Client: The target is a CoA-binding domain-containing protein from Actinomycetota: MEHISLDPRHQVAESCPAPEIADVPGDDELALALARTSRVAIVGASPNPSRTSYQIAVWLMEHTPYEVYLVNPAAAGEEIQGHGFYDSLADLPVRVDLVDVFRRAEHTPAVAADAVAANAKALWLQLGITNADAMARARAAGMLAVQNRCIKVEYRRLQDRITSFRAL

The starting nanobody, numbered sequentially, is: QVQLQESGGGLVQAGGSLRLSCAASGYTSSIKITGWYRQAPGKEREFVAAIADGGFTNYADSVKGRFTISRDNAKNTVYLQMNSLKPEDTAVYYCAAVAKQGGIISQYWGQGTQVTVSS

Backbone model:
Amino acid sequence: MEHISLDPRHQVAESCPAPEIADVPGDDELALALARTSRVAIVGASPNPSRTSYQIAVWLMEHTPYEVYLVNPAAAGEEIQGHGFYDSLADLPVRVDLVDVFRRAEHTPAVAADAVAANAKALWLQLGITNADAMARARAAGMLAVQNRCIKVEYRRLQDRITSFRAL
Amino acid sequence: QVQLQESGGGLVQAGGSLRLSCAASGYTSSIKITGWYRQAPGKEREFVAAIADGGFTNYADSVKGRFTISRDNAKNTVYLQMNSLKPEDTAVYYCAAVAKQGGIISQYWGQGTQVTVSS
């Protein structure tokens, strides 16, 4: 073995499922974060209406009180419902509370670093997107870290609890 | 209907401690979240801490590590233990609760208790 480590080839390939489940924020923690959010940046938003990132952006604009900011340097000059695109989180005119990520998993550690530098309070990797390093970076900075969840699904599921936290 | 009554405020030297209490009466089983806000003269009311009916707690950054919110279910009372008090903690402290009755979410406030931290 080693040294502390891990390897039989390593075995140490960590065992994941249970720890990931144990590390998922609970319903009250998620609901509080969603209730305290005012500004959301969607990193990897697409101007193409057939893409999920477009549809989630529209849903947040229409069904939540959030100010939605769109980040995708490849979409310069485009809009979603009158909202233009920014090149990066650093280019946003305001600090955002939650960074919602539609990027391939291998790019998400860099997005996490950008979210930390922008002083965001939550990093949210959308459904189907996981990355242990991105989650660890967000947690080390004191952020709420969520992965493999659709923000629309969770918002709807937790609506009563979100409303209760907002009423406080 | 829910009624909230704060107690435990007073004058304390910097570095000292106080424990505030918020006793709830009425339809207390409908309460989902209880919390504390404070308002200093000339400032907006600001969030301090909250505890949900399942025990989840949340704190403002300015009080993390110094204040602890807790609940005694048998007494329907929520406490705010305030340690390492600073003059900047001087404010009227308000208990607030959110309850759900008949599908309606309502907010309730106590009358407030003064906390004064002298240097």

Consultant: All structures and binding effects here are predicted from modelled interfaces, not measured.

Client: Is Gly35→Asn, in the binder's CDR1, bad news for binding?

Consultant: Gly35 only grazes target Leu168. Yes, the prediction is very bad news. The mutant has no reliable pose, perhaps because there is little room for a side chain here.

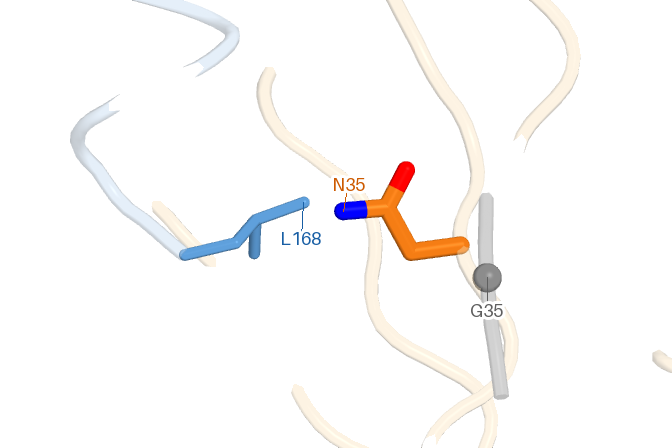
Gly35→Asn near target Leu168, with the old residue gray, the new one orange and the target blue. The close-ups each come from a single predicted structure, whose polar contacts are dashed; a bond that most other predictions lack is treated as absent in the text.

Client: After Phe56→Met in CDR2, does the binder attach better?

Consultant: Phe56 rests against target Asp28, Glu29, Leu32 and Phe165. No, it is predicted to attach far less well. No convincing complex emerges, so flexible methionine may be a poor substitute for a flat ring lying against two helices.

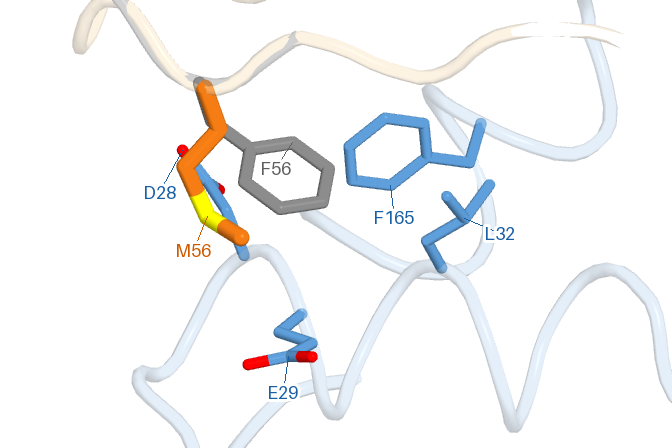
Phe56→Met, laid onto the earlier pose, with target Asp28, Glu29, Leu32 and Phe165.

Client: Is binding diminished with Phe56→Lys plus Ala97→Leu?

Consultant: This replaces the same ring and a CDR3 alanine with no steady target contact. Yes, predicted binding is greatly diminished, and the pose is uncertain. Lysine's charge probably suits target Leu32 and Phe165 poorly, but either swap could be responsible.

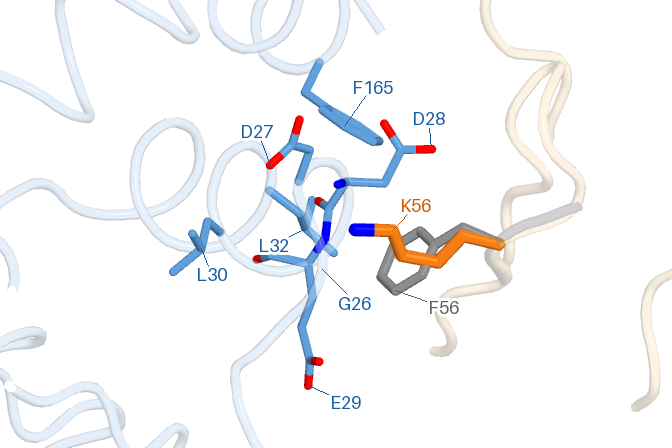
Phe56→Lys, laid onto the earlier pose, with target residues including Asp28, Glu29, Leu32 and Phe165.

Client: Following Gly54→Glu in CDR2, how does the binder compare with the current lead?

Consultant: Gly54 just brushes target Arg161. The mutant is predicted to bind far worse. It has no dependable pose to inspect, but the added negative charge may repel nearby target Asp28.

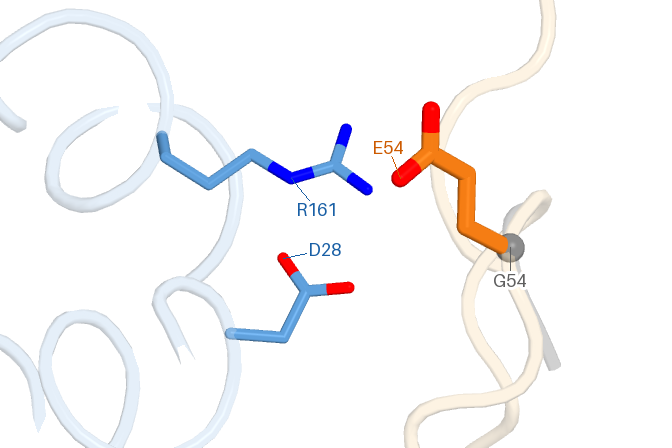
Gly54→Glu, laid onto the earlier pose, with target Asp28 and Arg161.

Client: Is Phe56→Asn bad news?

Consultant: That removes the ring spanning target Leu32 and Phe165. Yes, it is very bad news for predicted binding. The binder's placement becomes unclear, and a short polar amide probably cannot cover that hydrophobic patch.

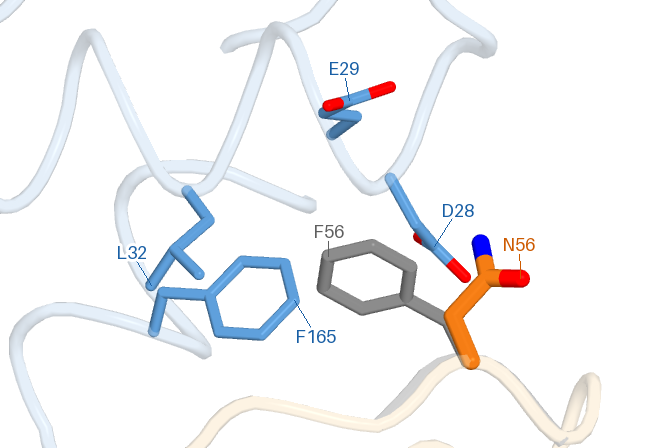
Phe56→Asn, laid onto the earlier pose, with target Asp28, Glu29, Leu32 and Phe165.

Client: Does the binder attach better after Ile105→Leu in CDR3?

Consultant: Ile105 leans on target Thr163. No, it is expected to attach less well. Leucine meets the same threonine, so the contacts don't explain the loss.

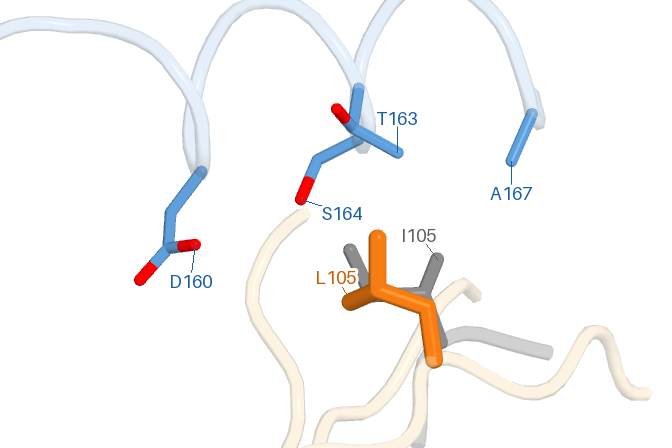
Ile105→Leu with target Asp160, Thr163, Ser164 and Ala167.

Client: Is binding diminished in the Ala52→Ser mutant?

Consultant: Ala52, in CDR2, lightly touches target Asp28 and Arg161. No, predicted binding is about the same, and the swap isn't kept. Serine adds a hydrogen bond to Asp28, which may only repay the cost of taking its hydroxyl out of water.

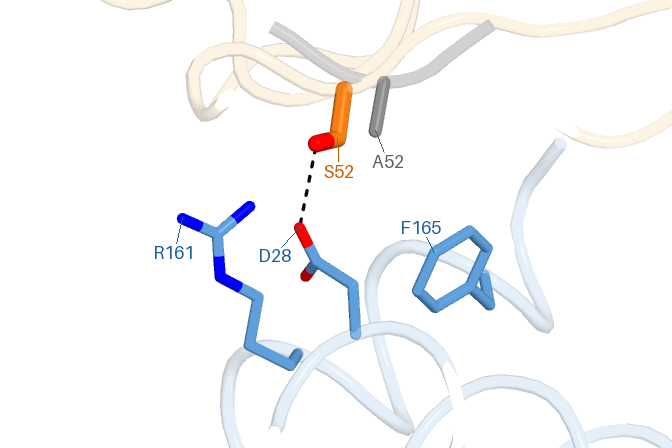
Ala52→Ser with target Asp28, Arg161 and Phe165.

Client: How does Lys32→Arg with Ala52→Phe compare with the current lead?

Consultant: The binder's Lys32, in CDR1, skims target Arg161 and Ser164, while Ala52 skims Asp28 and Arg161. Computed binding is far worse, with no trustworthy pose. Phenylalanine may be too bulky where serine fits, though the arginine could also contribute.

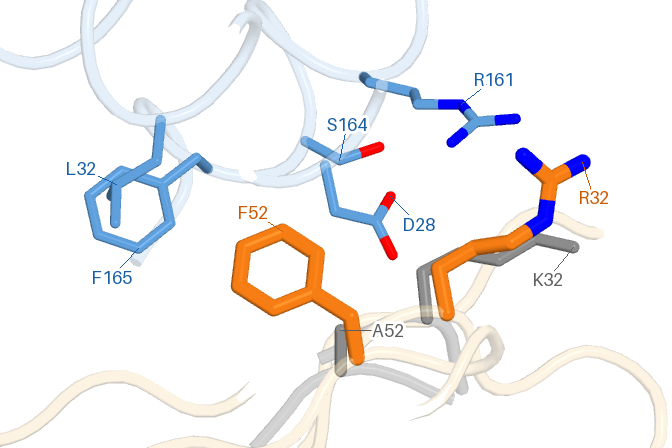
Ala52→Phe and Lys32→Arg with target Asp28, Leu32, Arg161, Ser164 and Phe165.

Client: Is Phe56→Leu bad news for binding?

Consultant: The old ring again lies against target Asp28, Glu29, Leu32 and Phe165. Yes, predicted binding falls sharply, and no clear pose remains. Leucine is hydrophobic too, which suggests that shape matters as well as greasiness.

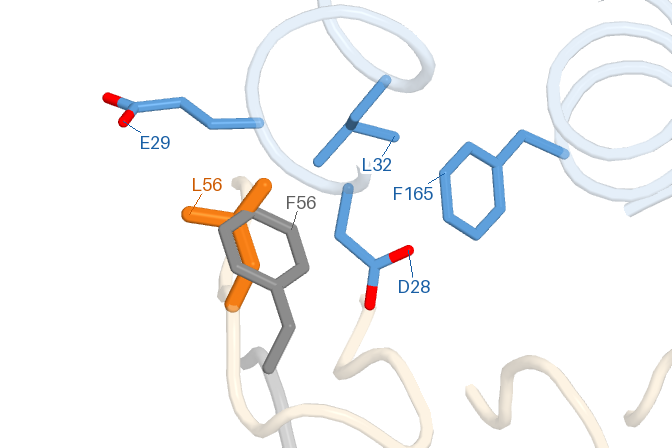
Phe56→Leu with target Asp28, Glu29, Leu32 and Phe165.

Client: After Asn58→Arg in CDR2, does the binder attach better?

Consultant: Asn58 sits against target Leu32. No, it is predicted to attach much less well. The arrangement is uncertain, but a positive charge near target Arg36 is a plausible problem.

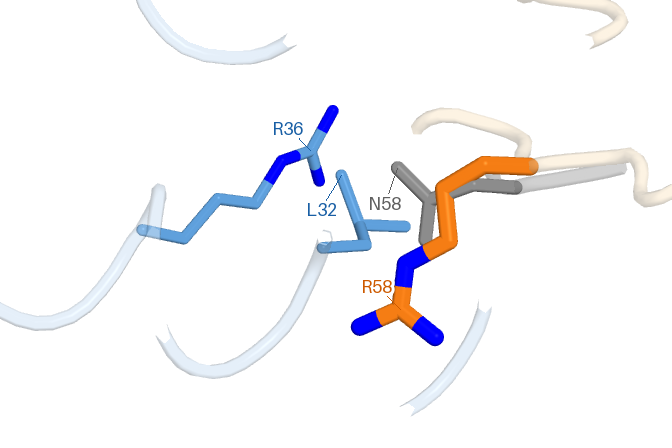
Asn58→Arg with target Leu32 and Arg36.

Client: Does Gly35→Met diminish binding?

Consultant: The glycine makes only glancing contact with target Leu168. Yes, modelled binding is greatly diminished, without a reliable pose. Polar asparagine and hydrophobic methionine both fare badly, pointing to a lack of space or a backbone that needs glycine.

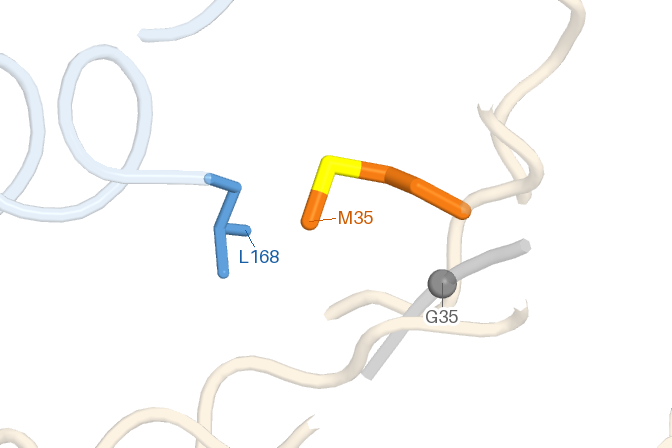
Gly35→Met with target Leu168.

Client: Following Phe56→Tyr, how does binding compare?

Consultant: This adds a hydroxyl to the ring touching target Asp28, Glu29, Leu32 and Phe165. Predicted binding is far worse than the current lead's. No convincing pose survives even this small addition, so the site probably fits phenylalanine snugly.

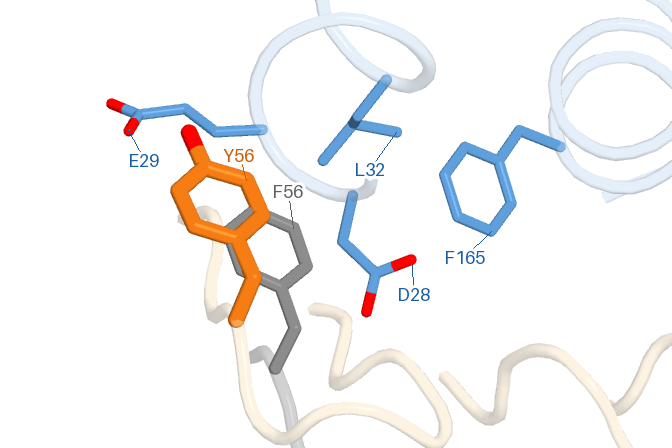
Phe56→Tyr with target Asp28, Glu29, Leu32 and Phe165.

Client: Is Gly54→Thr bad news?

Consultant: Gly54 offers only its faint contact with target Arg161. No, the prediction is very good news, and this mutant becomes the current lead. Thr54 nestles against target Asp28 and hydrogen-bonds to it, while binder Asn58 gains a hydrogen bond to target Arg36. A small, neutral hydrogen-bond donor likely suits the aspartate, whereas glutamate would repel it.

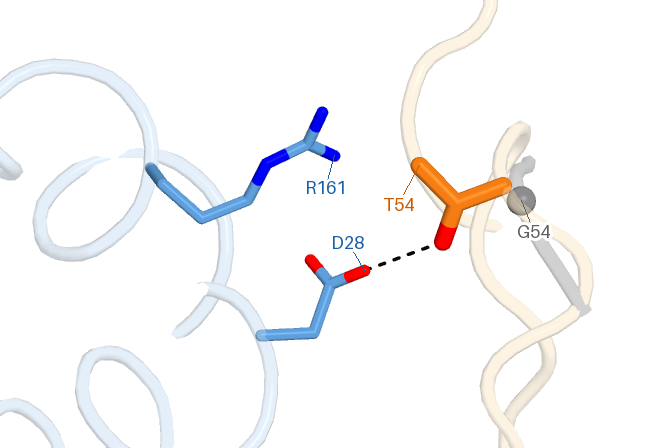
Gly54→Thr with target Asp28 and Arg161.

Client: With Thr54 in place, does the binder attach better after Asn58→Phe?

Consultant: Asn58 now touches target Leu32 and hydrogen-bonds to Arg36. Yes, it is predicted to attach better, and the swap is kept. The hydrogen bond goes, but the ring reaches target Leu32, Arg36, Phe165 and Leu168. Wider hydrophobic coverage, without arginine's charge, probably outweighs the loss.

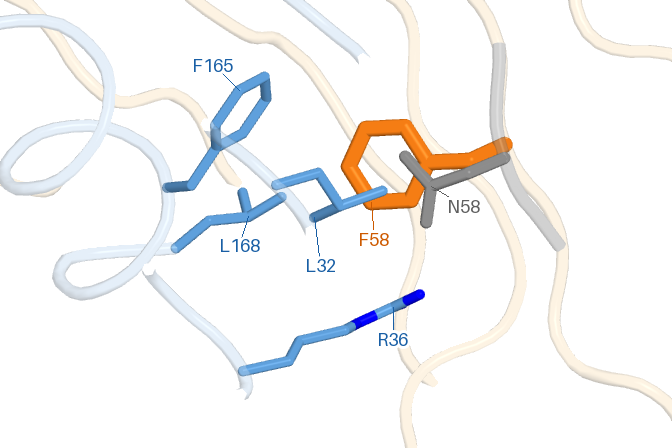
Asn58→Phe with target Leu32, Arg36, Phe165 and Leu168.

Client: Is binding diminished by Ile33→Thr in CDR1?

Consultant: Ile33 presses against target Ser164, Phe165 and Leu168. Yes, predicted binding is diminished, so isoleucine stays. Threonine hydrogen-bonds to Ser164 and still touches Leu168, but loses Phe165, which binder Ala52 now contacts. The new contacts apparently don't make up for isoleucine's hydrophobic bulk.

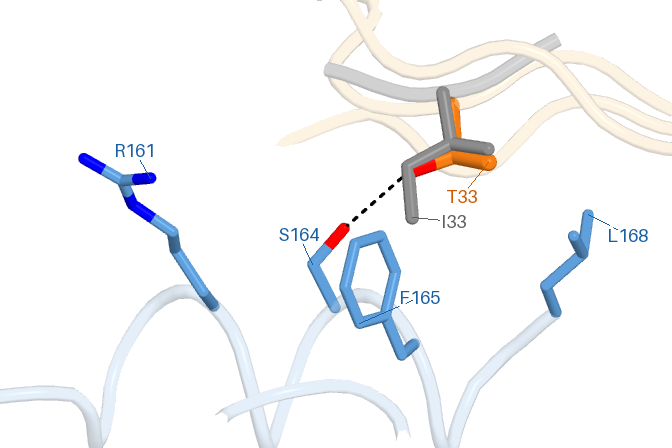
Ile33→Thr with target Arg161, Ser164, Phe165 and Leu168.

Client: Following Phe58→Tyr and Gln107→Arg together, how does the binder compare with the current lead?

Consultant: Phe58 touches target Leu32, Arg36, Phe165 and Leu168, and Gln107, in CDR3, hydrogen-bonds to the backbone of target Ala167. The mutant is predicted to bind better, and both swaps are kept. Tyr58 retains the ring's contacts except Leu168. Arg107 lies against that leucine and hydrogen-bonds to the backbones of both Ala167 and Leu168. Its reach and multiple donors may suit the end of the target chain, but neither swap can be credited alone.

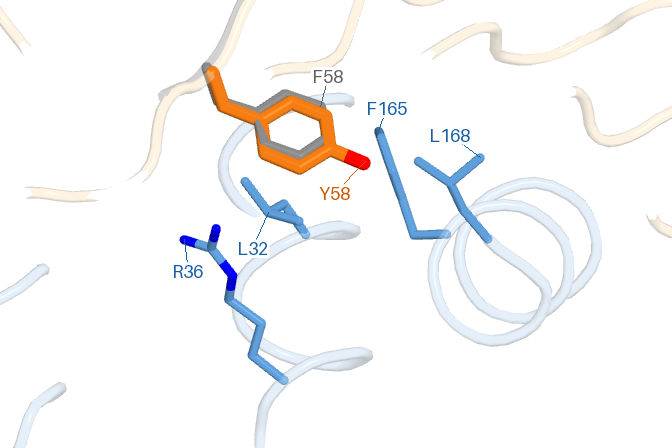
Phe58→Tyr with target Leu32, Arg36, Phe165 and Leu168.

Client: Which design is best overall?

Consultant: The one carrying Gly54→Thr, Asn58→Tyr and Gln107→Arg. It is predicted to bind far better than the start, with a confidently modelled interface: QVQLQESGGGLVQAGGSLRLSCAASGYTSSIKITGWYRQAPGKEREFVAAIADTGFTYYADSVKGRFTISRDNAKNTVYLQMNSLKPEDTAVYYCAAVAKQGGIISRYWGQGTQVTVSS

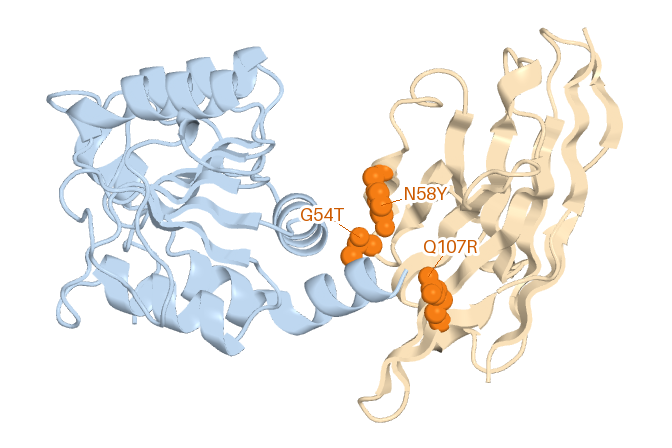
The final complex, with the target pale blue, the binder pale orange and the side chains that differ from the start as orange spheres.

Client: What does this target want from a binder?

Consultant: The predictions favor hydrophobic cover for target Leu32, Phe165 and Leu168. On the binder, that means phenylalanine at 56, isoleucine at 33 and an aromatic ring at 58. Around that core, they favor threonine at 54 to hydrogen-bond with target Asp28, and isoleucine over leucine at 105. Binder Arg107, reaching the target's backbone, is favored at least alongside Tyr58.

The modelled interface also has binder Tyr37 and Val98 against target Leu168, and salt bridges from binder Asp53 to target Arg161 and binder Lys100 to target Asp160, though no mutant tests them.

The predictions argue against replacing the binder's Phe56, even with tyrosine, or adding a side chain at its Gly35. They also disfavor placing like charges together, as with glutamate at 54 or arginine at 58, and possibly bulk at 52. An extra hydrogen bond alone is no assurance of better predicted binding, as the binder's Ser52 and Thr33 show.